# Replacements in a minibinder against a pyridoxamine 5'-phosphate oxidase domain protein

The target is a pyridoxamine 5'-phosphate oxidase N-terminal domain-containing protein from Actinomycetota.

Target sequence: MFDPAVRFTQSPVARLATVTPEGIPHVVPVVFAVDNDLIFTAVDAKPKSTRRLRRLTNIERTPQVSLLVDHYDDDWTQLWWVRADGVAQIHPAGAVLHTGYRLLRAKYAQYQSVLLDGPVICVAVRRWSSWHA

Starting binder sequence: NIIAELRRIIQALEEQAIEILMEMAKIKRDQEESGEEDEEAKEEYAEKKRIADQLDEAVDALYKLLAKLEAQQ

Predicted complex (target, then binder):
Amino acid sequence: MFDPAVRFTQSPVARLATVTPEGIPHVVPVVFAVDNDLIFTAVDAKPKSTRRLRRLTNIERTPQVSLLVDHYDDDWTQLWWVRADGVAQIHPAGAVLHTGYRLLRAKYAQYQSVLLDGPVICVAVRRWSSWHA
Amino acid sequence: NIIAELRRIIQALEEQAIEILMEMAKIKRDQEESGEEDEEAKEEYAEKKRIADQLDEAVDALYKLLAKLEAQQ
Repeated sequence: MFDPAVRFTQSPVARLATVTPEGIPHVVPVVFAVDNDLIFTAVDAKPKSTRRLRRLTNIERTPQVSLLVDHYDDDWTQLWWVRADGVAQIHPAGAVLHTGYRLLRAKYAQYQSVLLDGPVICVAVRRWSSWHA
Repeated sequence: NIIAELRRIIQALEEQAIEILMEMAKIKRDQEESGEEDEEAKEEYAEKKRIADQLDEAVDALYKLLAKLEAQQ
């Protein structure tokens, strides 16, 4: 049975879509964690990538975002995708930051050695959409 | 023990903050769908934001305390 909530939650990578101040689409891969209708993803605090800065700038200006998870298989009867459309907020401190860190560390063992030191983006999902073959 | 109790308190405050965040998100969603300015909704949002900010301050302070206690072990 296709369960979109389970498929999204268990997936290791989503594509995060944001909109630049100029109205241009911007899409990057993210690791993420889900709690109910909230999606958490962390941003590296180090200012070594314009891609990370771009994501924060985009959300500050236009907080509407989408996250897409999909599954490709050469057997096209196995294809599916799940999309969350929602409103993002940036949390540089406080309870949402720490909740995001806890959930991300629980999902990704890599965060036991990779430093979580930047803000957390929390997306309040407005709509879940899915498709499956 | 005191560290275990402190972790329980922090988690309870975090759960409350998440609930308030979800309530604030619902207020914004309802306002966008109606398209009308609603002074009661604006006041409710502001009050929830004040509470969420207080929870954030408490959580940050308690994590600092937790870090100090753990360093003493």

All structures and outcomes here are predicted by a model rather than measured, and real binding may differ.

## 1. D60->Y

With D60->Y in binder helix 2, predicted binding is much weaker than for the starting design, the initial baseline. The aspartate hydrogen-bonds to target H98 and the backbone of target G94, whereas tyrosine lies against target A93. Helix 1 gains some packing and loses some, but the likelier cause of the drop is that the bulky ring cannot reproduce those polar contacts.

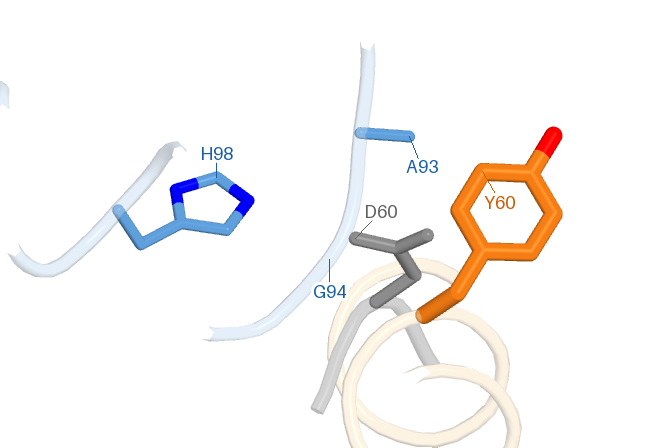
D60->Y, with the old side chain in gray, the new one in orange, and target A93, G94 and H98 in blue. In every panel, a dashed line is a polar contact in that particular model; some don't hold up in repeat predictions, and the text doesn't count them.

## 2. A25->S

The helix 1 replacement A25->S leaves predicted affinity about the same and is not kept. Alanine only grazes target A124 and R126, while the serine hydroxyl hydrogen-bonds to R126. Binder M22 also reaches target N36, but binder I18 leaves target L38, possibly cancelling the gains.

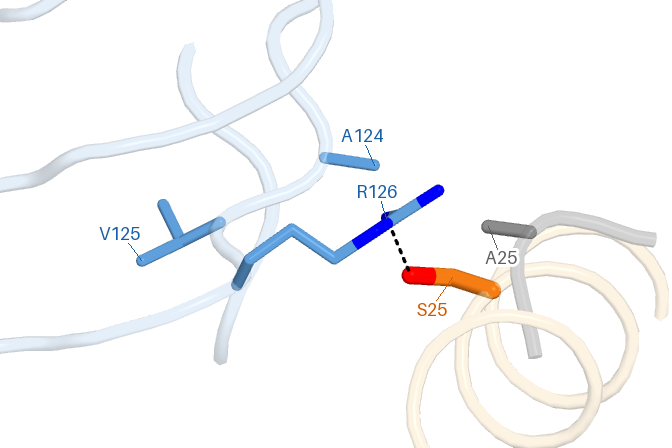
A25->S beside target A124, V125 and R126.

## 3. R29->M

The R29->M mutant, also in helix 1, scores about level with the baseline, which stays in place. Methionine removes a positive charge close to target R126, still rests against that residue and adds contact with target A124. The neutral result suggests that the like charges cost little.

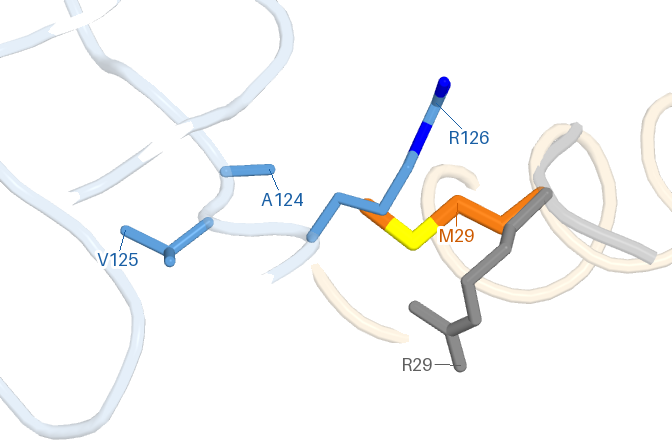
R29->M with target A124, V125 and R126.

## 4. E32->Y/D56->L

Combining E32->Y/D56->L, one in each helix, makes the design far less likely to bind, by the model. In the baseline, E32 forms a salt bridge with target R126 and D56 hydrogen-bonds to the backbone of target A95. The mutant cannot be placed reliably, and the loss of either carboxylate could be responsible.

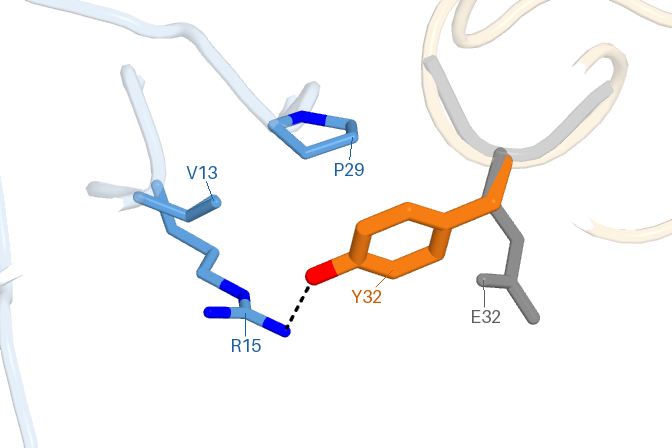
E32->Y with target V13, R15 and P29, the old binder overlaid on the new pose.

## 5. E14->M

Predicted affinity falls sharply with E14->M in helix 1. Glutamate sits against target A95 and forms a salt bridge with target R102. With uncharged methionine the model finds no convincing placement, which suggests that this charge pair anchors the binder.

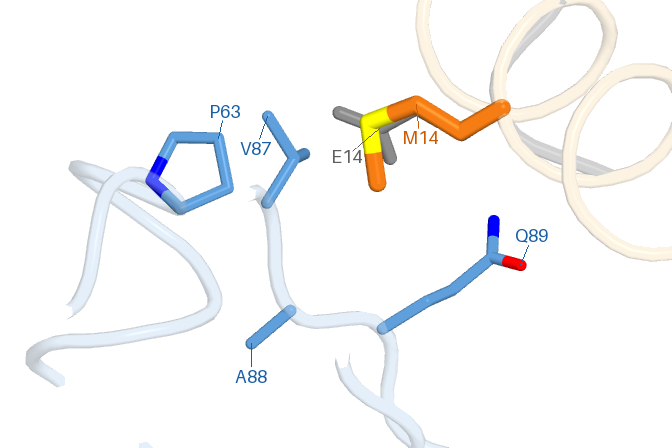
E14->M with target P63, V87, A88 and Q89, the old binder superimposed on the new pose.

## 6. D56->S

D56->S in helix 2 gives a poorer predicted binder. Like aspartate, serine touches target G94 and hydrogen-bonds to the backbone of target A95, so the contacts do not explain the decline. One possibility is that a negative charge suits this spot, since A95 lies at the start of a helix, where backbone NH groups tend to be exposed.

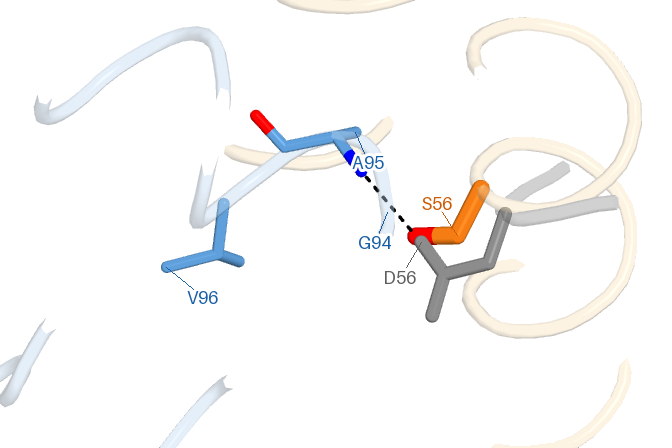
D56->S beside target G94, A95 and V96.

## 7. M22->Y

The helix 1 mutant M22->Y scores far below the baseline. Methionine makes a hydrophobic contact with target L38. Tyrosine lies against the target loop residue N36 instead, and binder I18 also loses L38. The rigid ring probably covers this leucine less well than a flexible chain does.

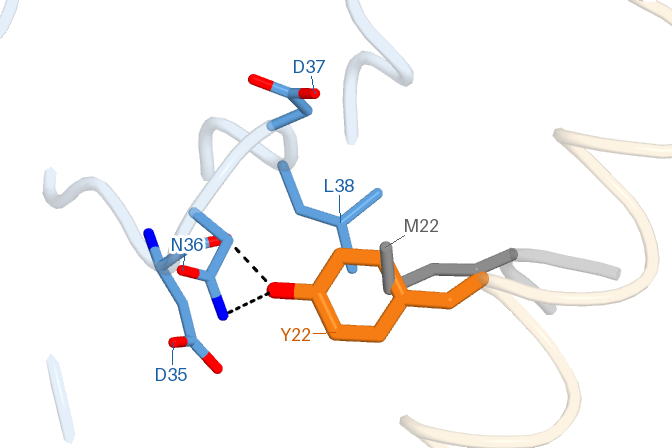
M22->Y with target D35, N36, D37 and L38.

## 8. R29->Q/D56->V

Predicted binding is much weaker for R29->Q/D56->V. The binder docks differently: position 29 leaves target R126 to skim H91 and A93, and position 56 moves from target G94 and A95 to L53. Valine has no side-chain group to hydrogen-bond with and is a plausible cause, although neither replacement is tested alone.

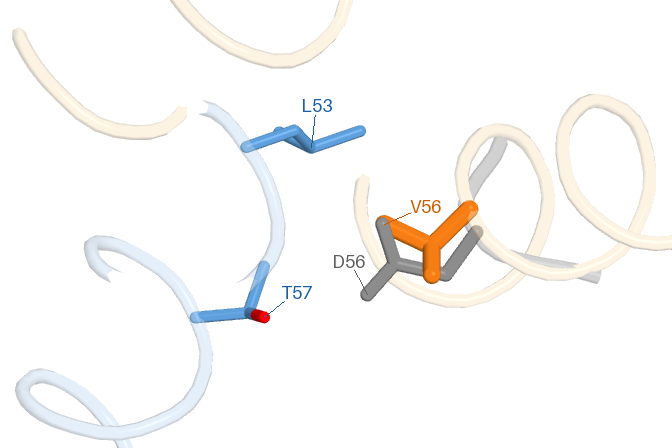
D56->V with target L53 and T57, the old binder overlaid on the new pose.

## 9. V59->Y

With V59->Y in helix 2, predicted affinity falls. Valine contacts target A95, and the larger tyrosine extends to target G94 and H98 as well. Although binder R29 gains a hydrogen bond to the target V125 backbone, binder D56 and D60 lose theirs to the backbone of target A95 and G94. The ring appears to crowd out its polar neighbours.

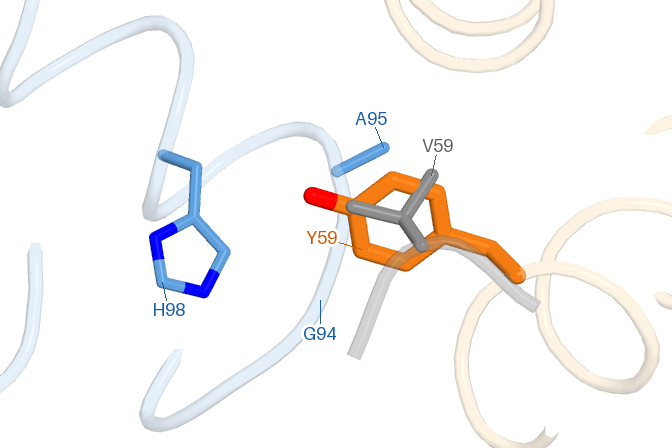
V59->Y against target G94, A95 and H98.

## 10. E14->R/E32->P

E14->R/E32->P, both in helix 1, yields a far poorer predicted binder. The salt bridges to target R102 and R126 disappear and the pose changes, leaving R14 at target P63, A88 and Q89 and P32 without a consistent partner. Charge reversal near R102 and the tendency of proline to disrupt helices may each contribute.

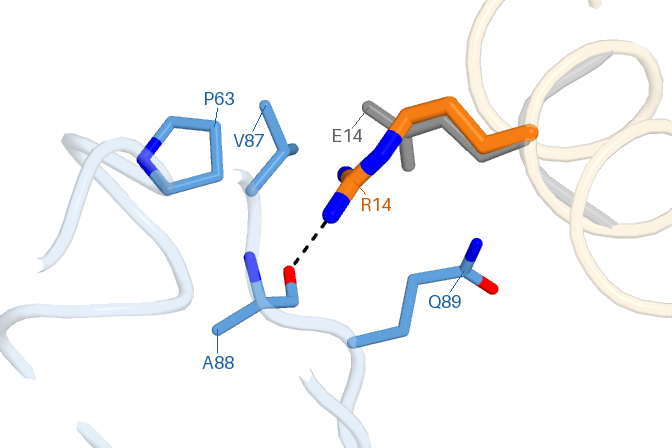
E14->R with target P63, V87, A88 and Q89, the old binder aligned to the new pose.

## 11. E14->L/I18->N

By the model, the helix 1 mutant E14->L/I18->N is much less likely to bind. Baseline I18 fits against a hydrophobic patch of target L38, F40, V96 and T99, for which polar asparagine is presumably a poor match. No dependable pose emerges, but leucine also removes the salt bridge to target R102, so the effects cannot be separated.

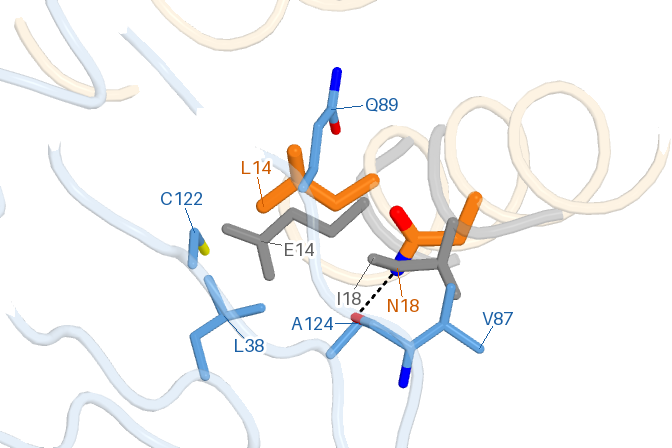
E14->L/I18->N with target L38, V87, Q89, C122 and A124, the old binder overlaid on the new pose.

## 12. E14->I/D60->N

Predicted affinity falls steeply for E14->I/D60->N, and the placement of the binder becomes uncertain. Isoleucine cannot pair with target R102, whereas asparagine could in principle still hydrogen-bond to target G94. Given the result for E14->M, position 14 is the likelier cause.

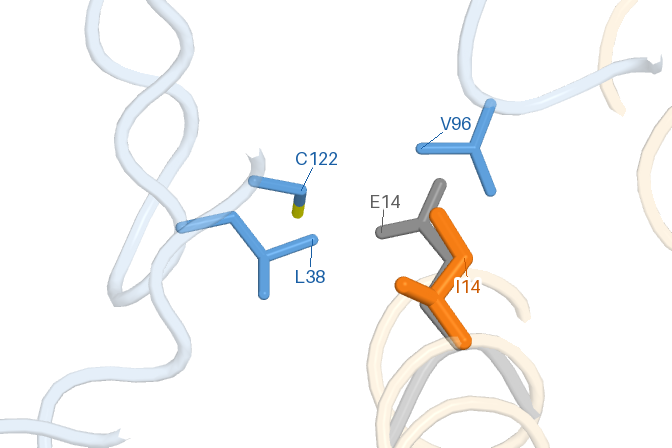
E14->I with target L38, V96 and C122, the old binder superimposed on the new pose.

## 13. E14->N

On its own, E14->N scores far below the baseline. The binder adopts another pose, in which position 14 touches target V87 in place of A95 and R102. Polarity alone seems insufficient here, and the charge of glutamate, perhaps together with its reach, is probably needed.

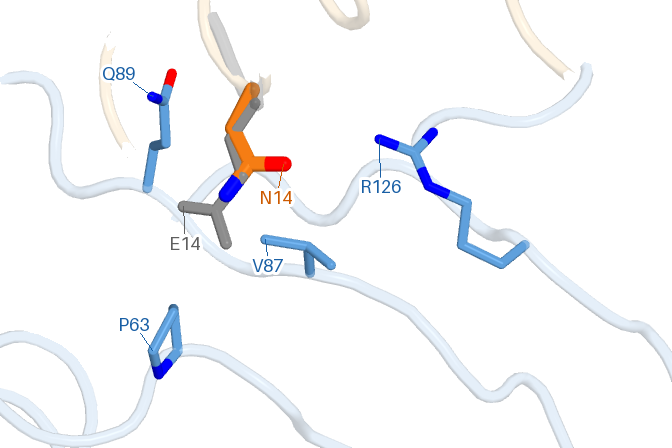
E14->N with target P63, V87, Q89 and R126, the old binder aligned to the new pose.

## 14. A25->N

Predicted binding is stronger with A25->N in helix 1, and this mutant becomes the baseline. Where alanine hardly meets the target strand, asparagine rests on A124 and hydrogen-bonds to R126 and the V125 backbone. Binder M22 adds contact with target D35 and N36, and binder K28 with target R126. Serine at this position also bonds to R126, without benefit, so the advantage may come from the longer amide reaching the strand backbone and packing more closely.

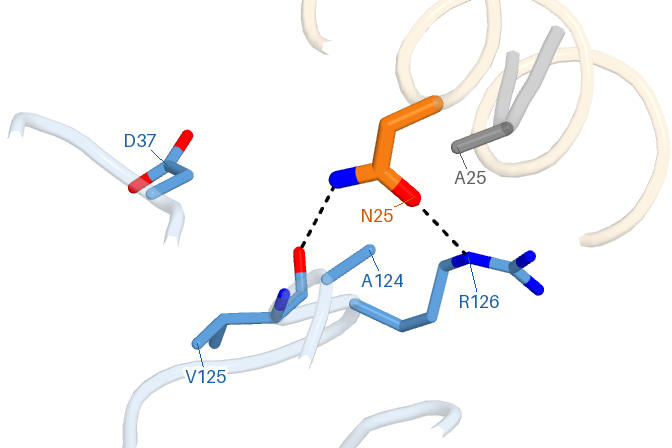
A25->N beside target D37, A124, V125 and R126.

## 15. V59->I/D60->N

Adding V59->I/D60->N in helix 2 gives a better predicted binder, which is carried forward as the baseline with N25 retained. Position 59 still contacts target A95, and position 60 still hydrogen-bonds to the target G94 backbone, so the contacts leave the gain unexplained. Isoleucine may fill the space more fully while asparagine preserves the polar contact, but neither can be credited separately.

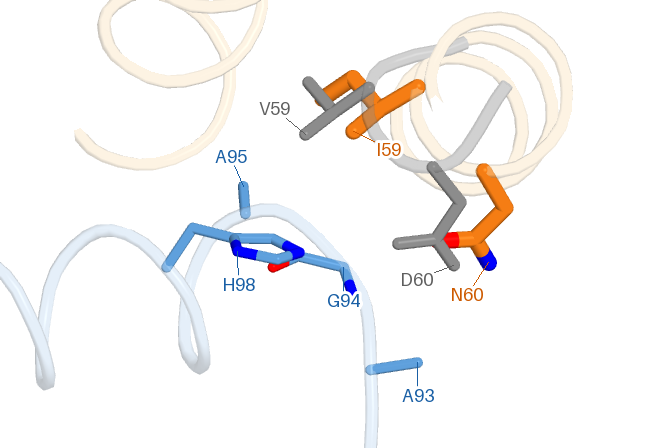
V59->I/D60->N with target A93, G94, A95 and H98.

## 16. I9->T/E14->I

Against this baseline, I9->T/E14->I in helix 1 makes predicted binding much weaker and is not kept. Position 9 has no persistent target contact before or after. Position 14 leaves target A95, H98 and R102 for the hydrophobic L38 and V96 as the binder repositions, again implicating the lost salt bridge.

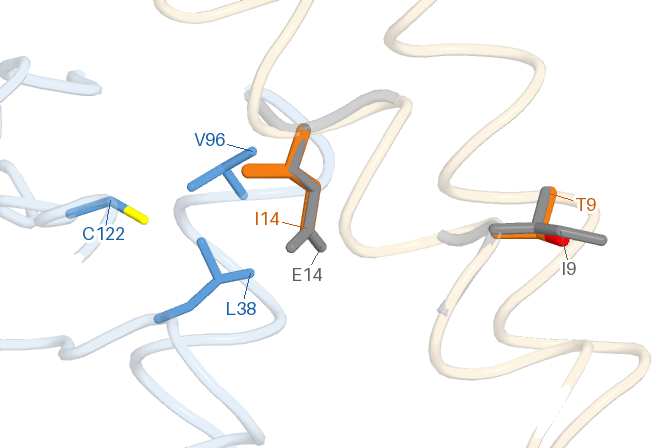
I9->T/E14->I with target L38, V96 and C122, the old binder overlaid on the new pose.

## Final design and target preferences

The best design carries A25->N/V59->I/D60->N. It is a far better predicted binder than the starting design, and its interface is modelled with confidence.

Final binder sequence: NIIAELRRIIQALEEQAIEILMEMNKIKRDQEESGEEDEEAKEEYAEKKRIADQLDEAINALYKLLAKLEAQQ

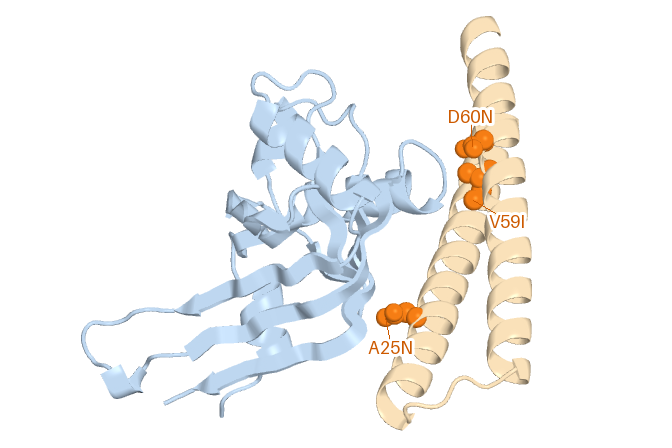
The whole final complex, with the target in pale blue, the binder in pale orange and side chains that differ from the start as orange spheres.

On binder helix 1, the predictions favor glutamate at 14, paired with target R102; every mutant that replaces it fares far worse. Hydrophobic I18 covers target V96 and T99, though it is never varied alone, and flexible M22 suits target L38. Asparagine is preferred at 25, where in the final design it hydrogen-bonds to target D37, R126 and the V125 backbone. Binder K28, R29 and E32 surround target R126, with E32 forming a salt bridge to it and R29 to target D37, although position 29 tolerates methionine in the starting design.

On binder helix 2, the predictions favor aspartate at 56 and a compact hydrogen-bonding residue at 60, facing the backbone of target A95 and G94. Position 59 suits a modest branched hydrophobic side chain, with I59 and N60 the best combination tried. The model disfavors removing the charge at 14 or 56, and placing tyrosine at 22, 59 or 60, where new packing comes at the expense of existing contacts.